# Reading a nanobody interface, one swap at a time

The target is a bacterial enzyme, symmetrical bis(5'-nucleosyl)-tetraphosphatase: MATYVIGDVHGCVRTLEALVASFGHDPTIDRLWFTGDLVNRGPGSLEVLRWVRGLGERATAVLGNHDLHLLSVSLGVRAARRKDTFQPILAAPDRDELLDWLRQRPVMVRDDDWLLVHAGLRPDWSVARAEQLARDAERALRDAPIQILRQMYREGESPAPVARALRILVSIRTCDSRGVPDFSYTGPPGDAPGRLRPWYEFRSADDVRIVFGHWAALGLHLDRVIGLDTGCAWGGKLTAMRLDDEQIFQVPRIDA

The starting binder is a nanobody (VHH): EVQLVESGGGVVQPGGSLRLSCAASGFTFGDYPMYWYRQAAGIERELIAAIFRGNKPFYVDSVKGRFTISRDNSENTMYLQMNSLRAEDTGLYYCARDQRVRVGRFRVPEEIWGQGTLVTVSS

Predicted complex (target, then binder):
């Protein structure tokens, strides 16, 4: 039995199938963790949701910003965008079951000294504080999903601390030297404007090892923090890491 | 040291068949994953088939049902049987194997490639 963490799938169901075959996935004993963004951009968002949900307890996925966008569209909080590819989920006979399952996914997962989050942490948050904020966001998504999603997507900075935290946990890439996040720059770290730097460069060493996705232009990052989004949505690769021995597996995008 | 050599390419008519071979030297075949890639003119290489642990095959949709991957560990050779060939199957065909390299404490795949064998499907 092994645990594998898989980077942003983005509806690339054929690529996901190839990746898990490449490491000999045994769905009866192995565990899969997903960095989130299971849906959108790729052609198989519905199939990815069914695939991951079908593994039951042997799969865990944190919520990514595209997953939250799907939930927001389904709840009438946001309009669908022209580039969205998750419309088959909204038309599916099992849409309510799939969306309820998705809404109940964690924002952050901790196991031993491993911490899984979609995007990252604000530099000045302790791990304990970040975990508390993630739990609060999960409760809000379960209890008052329309309210927290409206607060997170409002123009300007939300006055609600939990909504501000959720946005950071699923969308941060860079911040300034004061730790103030920037949500507009999406390119490689070296091209970031002004004094913006990766969120993890301003953090002190943590007692946990943080694994994340979200930032495709960062790519595979193997240092104090571990970035696994290798751009499958954009024609790159899908990446997994086996936690037990930190072995990396990759396949190129196969989905059209 | 480690080498992969493809052979069996050629010119065929649409609907025809070819069998590609990938001979390995410098390592013992085993239960390690191996791959076939294809490169059409002006585009990047694309994965088309793989053979994983336990000789479990994988195919992309465009070749599934027409191509068969296999390997013979006693001959240290992997094969790609290509049937019902189409014009869009024209290209250079490469075999590949993952090699693991160390990046700090991580073990990261780095692909080893053959030189390629040309398949031309002309009408």
């Amino acid at each position: 039995m092994a645990t594998y963490v898989i980077g942003d799938v983005h509806g690339c169901v054929r690529t996901l199938e190839a990746l898990v075959a490449s490491f000999g996935h045994d769905p009866t004993i192995d565990r899969l963790w997903f960095t989130g963004d299971l849906v959108n951009r790729g052609p198989g968002s519905l199939e990815v949701l069914r695939w991951v949900r079908g593994l039951g307890e042997r799969a865990t996925a944190v919520l990514g910003n595209h997953d939250l966008h799907l939930l927001s569209v389904s709840l009438g909080v946001r309009a669908a965008r022209r580039k969205d590819t998750f419309q088959p989920i909204l038309a599916a006979p099992d849409r309510d079951e799939l969306l309820d399952w998705l809404r109940q996914r964690p924002v952050m997962v901790r196991d031993d000294d491993w911490l899984l989050v979609h995007a990252g942490l604000r530099p000045d948050w302790s791990v304990a504080r970040a975990e508390q904020l993630a739990r609060d966001a999960e409760r809000a998504l379960r209890d008052a999903p329309i309210q927290i999603l409206r607060q997170m997507y409002r123009e300007g900075e939300s006055p609600a601390p939990v909504a501000r935290a959720l946005r950071i946990l699923v969308s941060i890439r860079t911040c300034d030297s004061r730790g103030v996040p920037d949500f507009s720059y999406t390119g490689p770290p070296g091209d970031a404007p002004g004094r913006l730097r990766p969120w993890y460069e301003f953090r002190s060493a943590d007692d946990v090892r943080i694994v994340f996705g979200h930032w495709a232009a960062l790519g595979l990052h193997l240092d104090r923090v571990i970035g696994l989004d290798t751009g499958c949505a954009w024609g790159g690769k899908l990446t997994a890491m086996r936690l037990d021995d930190e072995q990396i597996f990759q396949v190129p995008r196969i989905d059209a | 040291e480690v080498q992969l050599v493809e052979s069996g390419g050629g010119v065929v008519q649409p609907g025809g068949s070819l069998r590609l071979s990938c001979a390995a030297s410098g390592f013992t075949f085993g239960d390690y994953p191996m791959y076939w890639y294809r490169q059409a003119a002006g585009i990047e290489r694309e994965l088309i088939a793989a053979i994983f642990r336990g000789n479990k095959p994988f195919y992309v949709d465009s070749v599934k049902g027409r191509f068969t991957i296999s390997r013979d560990n006693s001959e240290n050779t992997m094969y790609l049987q290509m049937n019902s060939l189409r014009a869009e199957d024209t290209g250079l065909y490469y075999c590949a194997r993952d090699q693991r390299v160390r990046v700090g404490r991580f073990r990261v795949p780095e692909e080893i490639w053959g030189q390629g064998t040309l398949v031309t499907v002309s009408s």

Residues are numbered sequentially along each chain, without an antibody numbering scheme. Nothing here is measured: the structures and the outcomes are all computed predictions.

The site has two neighboring parts. The nanobody's CDR3 loop follows the target strand from E246 to Q250 and reaches a hydrophobic patch formed by target L222, I226 and M241. CDR2 and the nearby framework cover a target helix around A18, A21 and S22, along with P252 and I254 near the target's C terminus.

Each step makes one swap in the best design so far and is judged against it.

## Step 1: P109L

The prediction for P109L is weaker binding. In CDR3, proline rests against target I248 and Q250, whereas leucine only grazes Q247, I248 and F249. Binder D61 and R107 gain polar contacts, but binder R100 loses its hydrogen bond to the target's I248 backbone. The compact, rigid ring probably fits this strand better, and proline stays.

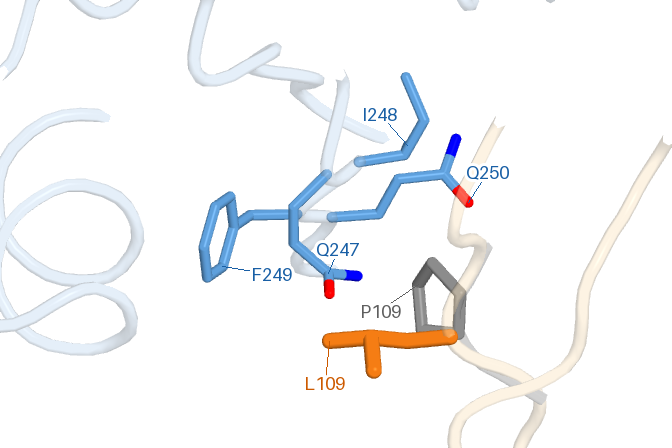
P109L beside target Q247, I248, F249 and Q250, with the old side chain in gray, the new one in orange and the target's residues in blue. Throughout, dashed lines are the polar contacts of just the one model drawn; the text follows the consensus of the predictions, so the two can differ.

## Step 2: Q99R

The modelled effect of Q99R on binding is neutral. Neither side chain makes a steady target contact from this CDR3 position, so the added charge seems to have nothing to act on. Glutamine stays.

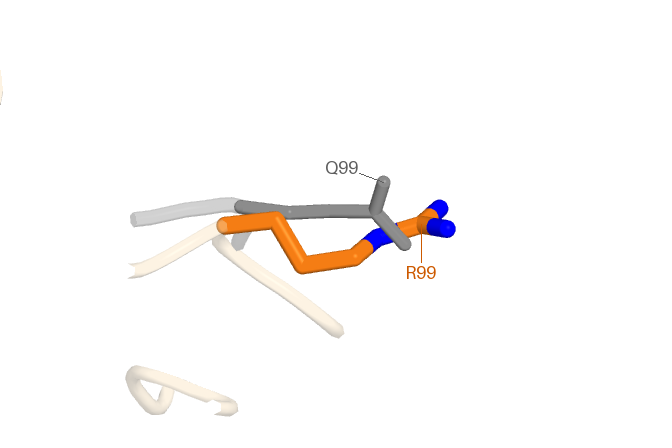
Q99R, with no target residue close enough to draw.

## Step 3: R105E

If the binder takes R105E, the complex is expected to form less readily. This CDR3 arginine makes a salt bridge with target E246 while sitting near the positive target R209. Glutamate reverses the arrangement, pairing with R209 but lying against E246. Repulsion from E246 may outweigh the new bridge, and the swap is dropped.

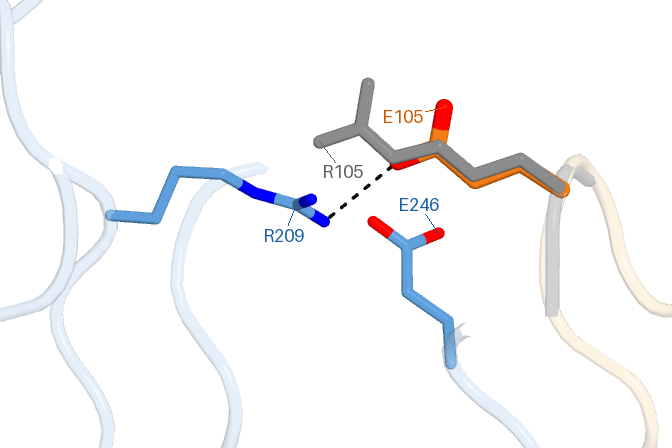
R105E with target R209 and E246.

## Step 4: F106E

The F106E variant is predicted to bind far less tightly than the best design so far. The CDR3 phenylalanine lies against target L222, I226, M241 and E246. With glutamate, the binder cannot be placed reliably, so its contacts are unknown. A charge plausibly fares badly on this greasy patch, especially a negative one beside E246. Phenylalanine stays.

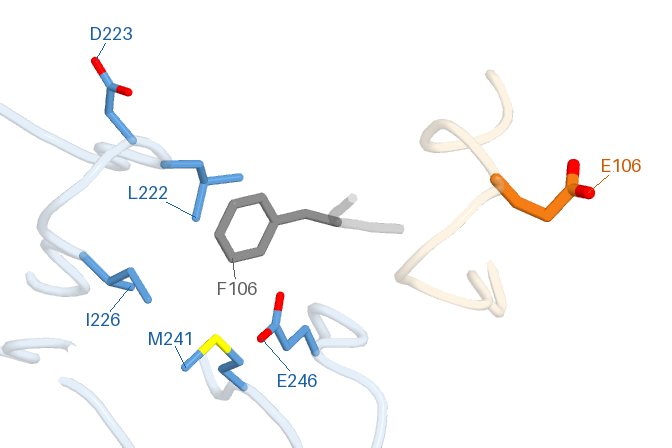
F106E laid onto the earlier design's pose, with target L222, D223, I226, M241 and E246.

## Step 5: P57A

With P57A, the modelled complex forms more readily. Neither residue holds a target contact at this CDR2 position, but nearby, binder Y59 gains a hydrogen bond from its backbone to target R14, and binder D61 gains a salt bridge to the same arginine. Removing proline's constraint may let this segment settle against the helix. P57A is carried forward.

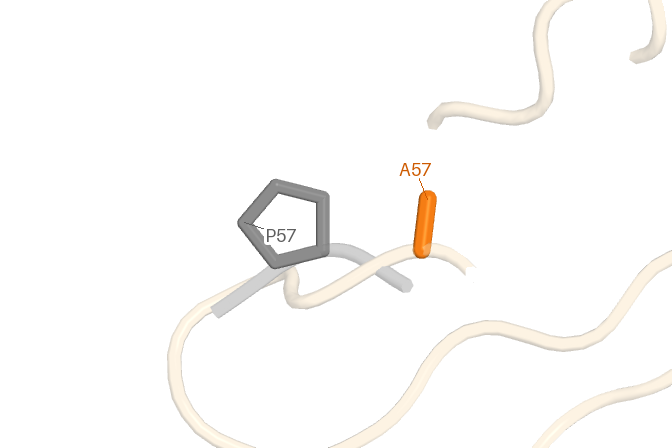
P57A, with no target residue within drawing range.

## Step 6: F58H

The computed result for F58H is weaker binding. In CDR2, phenylalanine spans target E17, A18, A21 and I254. Histidine keeps A18 and I254 but lets go of the rest. A smaller, more polar ring seems to cover this largely nonpolar surface less well, so phenylalanine stays.

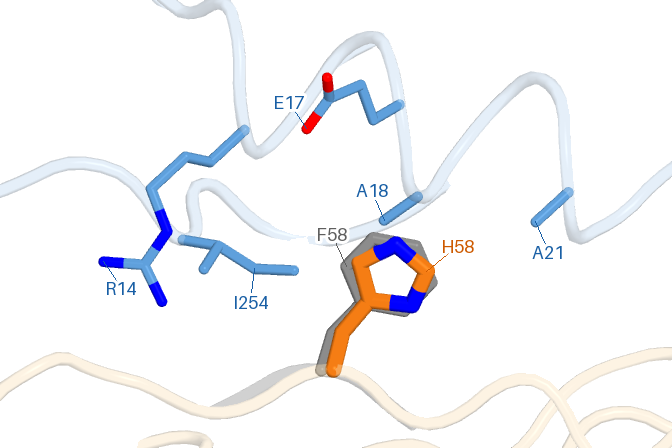
F58H with target R14, E17, A18, A21 and I254.

## Step 7: M34A

The predicted effect of M34A on binding is favorable. This CDR1 position has no steady target contact before or after. Elsewhere, binder R53 now meets target G24, while binder R100 loses its hydrogen bond to target I248. Position 34 usually faces into a nanobody's core, so the loops may be shifting, but the contacts give no clear explanation. M34A is kept.

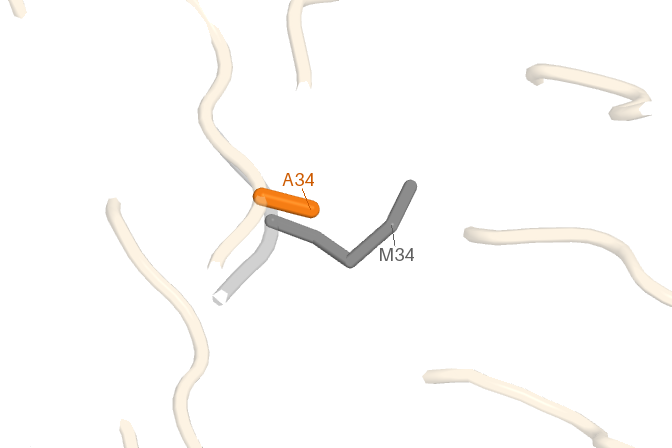
M34A, with no target residue near enough to show.

## Step 8: F52T

If the binder takes F52T, the complex is predicted to form less readily. The CDR2 phenylalanine touches target A18, A21, S22 and V251. Threonine keeps only A21, and neighboring binder R53 loses target F23 and G24. A polar hydroxyl may be a poor match for this face of the helix. The swap is dropped.

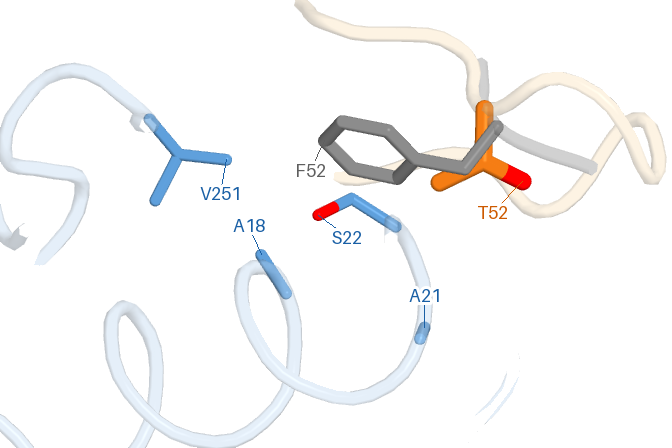
F52T with target A18, A21, S22 and V251.

## Step 9: Y32E

The Y32E variant is expected to bind more tightly than the best design so far. Neither side chain engages the target steadily from this CDR1 position, but binder R100 recovers its hydrogen bond to the target's I248 backbone. The benefit is presumably indirect. Y32E joins M34A and P57A.

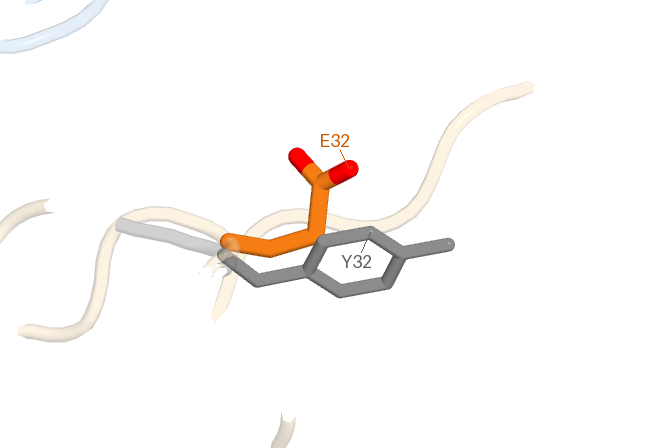
Y32E, with no target residue close enough to appear.

## Step 10: P109T

With P109T, the modelled complex forms less readily. Proline here lies along target I248, F249 and Q250, and threonine trades that packing for a hydrogen bond to the I248 backbone.

The rest of CDR3 changes too. Binder R107 gains a backbone hydrogen bond with target E246 but loses its bond to Q247, while binder R100 and V108 lose their respective hydrogen bond and packing with target I248. As the leucine result suggested, proline may hold the loop in shape, and it stays.

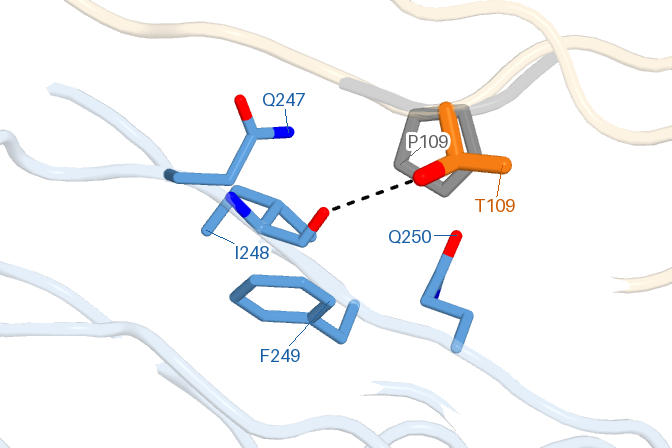
P109T with target Q247, I248, F249 and Q250.

## Step 11: R105N

The prediction for R105N is essentially unaltered binding. Asparagine gives up the salt bridge to target E246 and only brushes D245 and E246. The bridge therefore looks dispensable, which suggests that R105E suffers mainly from its negative charge. With nothing gained, arginine stays.

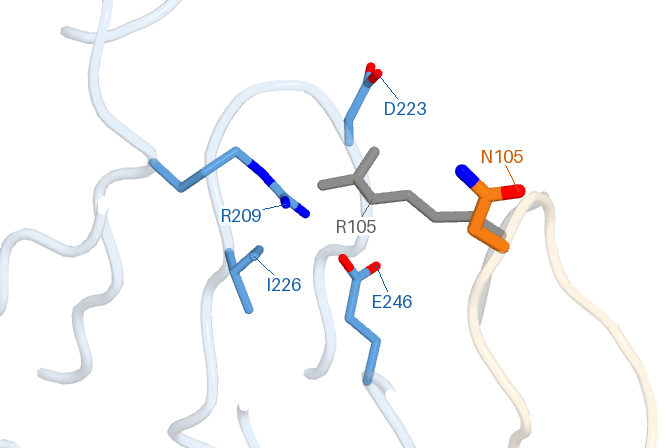
R105N with target R209, D223, I226 and E246.

## Step 12: R107I

The computed effect of R107I on binding is neutral. This CDR3 arginine forms a salt bridge with target D245 and a hydrogen bond with Q247, though it also sits near the positive target R242. Isoleucine sheds those interactions but still leans on Q247 and keeps the backbone-to-backbone hydrogen bond with target I248. These shared contacts may be the ones that matter. The swap is not kept.

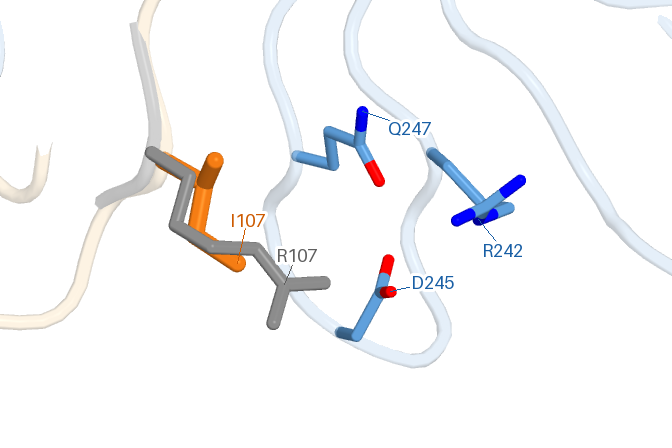
R107I with target R242, D245 and Q247.

## Step 13: F58G

If the binder takes F58G, the complex is expected to form less readily. Without a side chain, position 58 loses target E17, A18 and A21 and scarcely reaches I254. Binder R53 also slips off target S22. Together with F58H, this points to a need for a large hydrophobic group here, and phenylalanine stays.

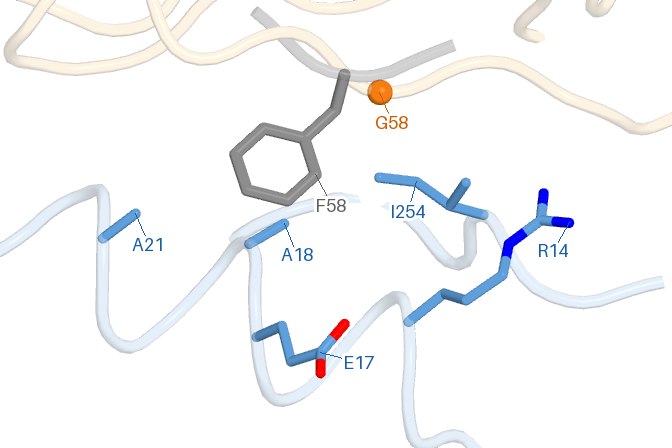
F58G with target R14, E17, A18, A21 and I254.

## Step 14: V108W

The V108W variant is predicted to bind far less tightly than the best design so far. In CDR3, valine sits against target I248, and tryptophan extends to L220 and L222 as well. Binder F52 gains target A21, but binder R53 loses S22 and F23, and binder R105 ends up near the like-charged target R209. Despite its added contacts, the bulky ring may push the binder out of position. Valine stays.

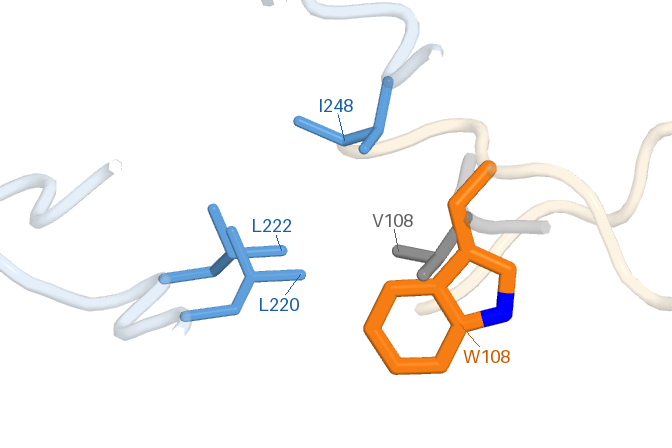
V108W with target L220, L222 and I248.

## Step 15: P33Y

With P33Y, the modelled complex forms much less readily. The CDR1 proline just skims target S22, while tyrosine presses against V251. Again binder R53 loses target S22 and F23, and binder R105 approaches target R209. Extra bulk, the loss of proline's rigidity or both could be responsible. The swap is dropped.

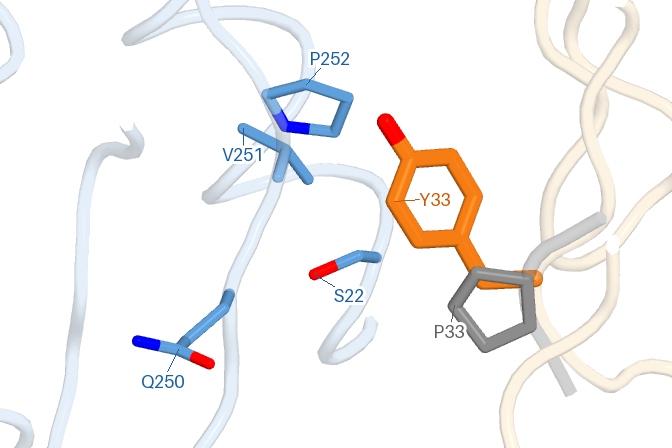
P33Y with target S22, Q250, V251 and P252.

## Step 16: F106K

The computed result for F106K is weaker binding. Lysine retains contact with target L222 and E246 and adds a salt bridge to the latter, but it gives up I226 and M241 and lies near the positive target R209. Binder R53, R105 and R107 also lose contacts. Lysine's long hydrocarbon stem and its bridge may explain why the penalty is milder than for glutamate. Phenylalanine stays.

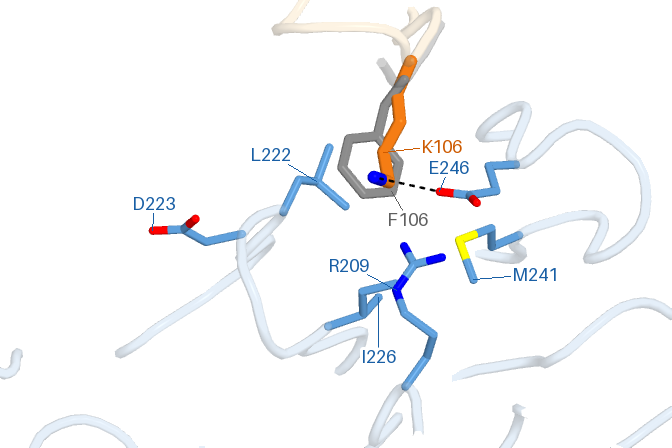
F106K with target R209, L222, D223, I226, M241 and E246.

## Step 17: F52V

The predicted effect of F52V on binding is favorable. Phenylalanine at this stage touches target A18, S22 and V251, whereas valine settles against A21 and S22. Binder R53 loses target F23, and the contacts alone do not explain the gain.

Valine is close to threonine in shape, with a methyl in place of the hydroxyl. Their opposite outcomes suggest that being nonpolar matters more here than being large, although F52T was tried without Y32E. F52V is kept.

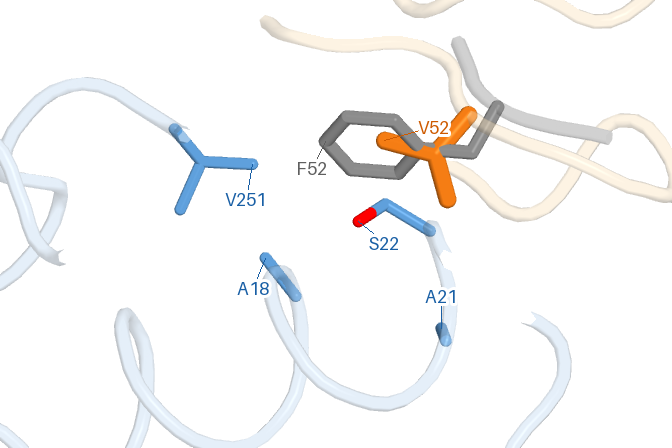
F52V with target A18, A21, S22 and V251.

## The resulting design: Y32E/M34A/F52V/P57A

The best design overall carries Y32E/M34A/F52V/P57A. It is predicted to bind far better than the start, and its interface is modelled with confidence.

Its sequence is: EVQLVESGGGVVQPGGSLRLSCAASGFTFGDEPAYWYRQAAGIERELIAAIVRGNKAFYVDSVKGRFTISRDNSENTMYLQMNSLRAEDTGLYYCARDQRVRVGRFRVPEEIWGQGTLVTVSS

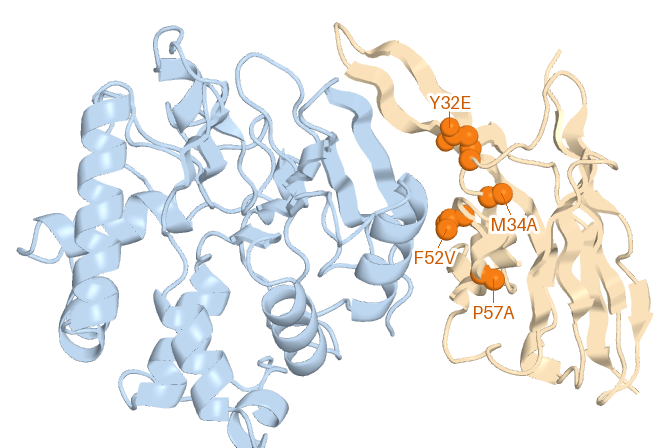
The whole final complex, with the target in pale blue, the binder in pale orange and the Y32E/M34A/F52V/P57A side chains as orange spheres.

## What this target wants from a binder

Along the target strand, the predictions favor a closely fitted CDR3. Binder F106 supplies a hydrophobic ring for target L222, I226 and M241, while a compact V108 and a rigid P109 lie against target I248. Binder position 107 pairs with the strand through its backbone and accepts arginine or isoleucine, and position 105 accepts arginine or asparagine.

At the target helix, they favor phenylalanine at binder position 58 and a small nonpolar valine at 52. Binder Y35 and L47 also cover target P252, and binder D61 and E111 pair with target R14 and K237, though no swap tests these positions. Away from direct contact, the predictions prefer glutamate at binder position 32 and alanine at 34 and 57.

They disfavor either charge at binder position 106, a negative charge at 105, threonine at 52, smaller residues at 58, and leucine or threonine at 109. The largest predicted losses come from an acid at 106 and from bulky aromatic rings at 33 or 108.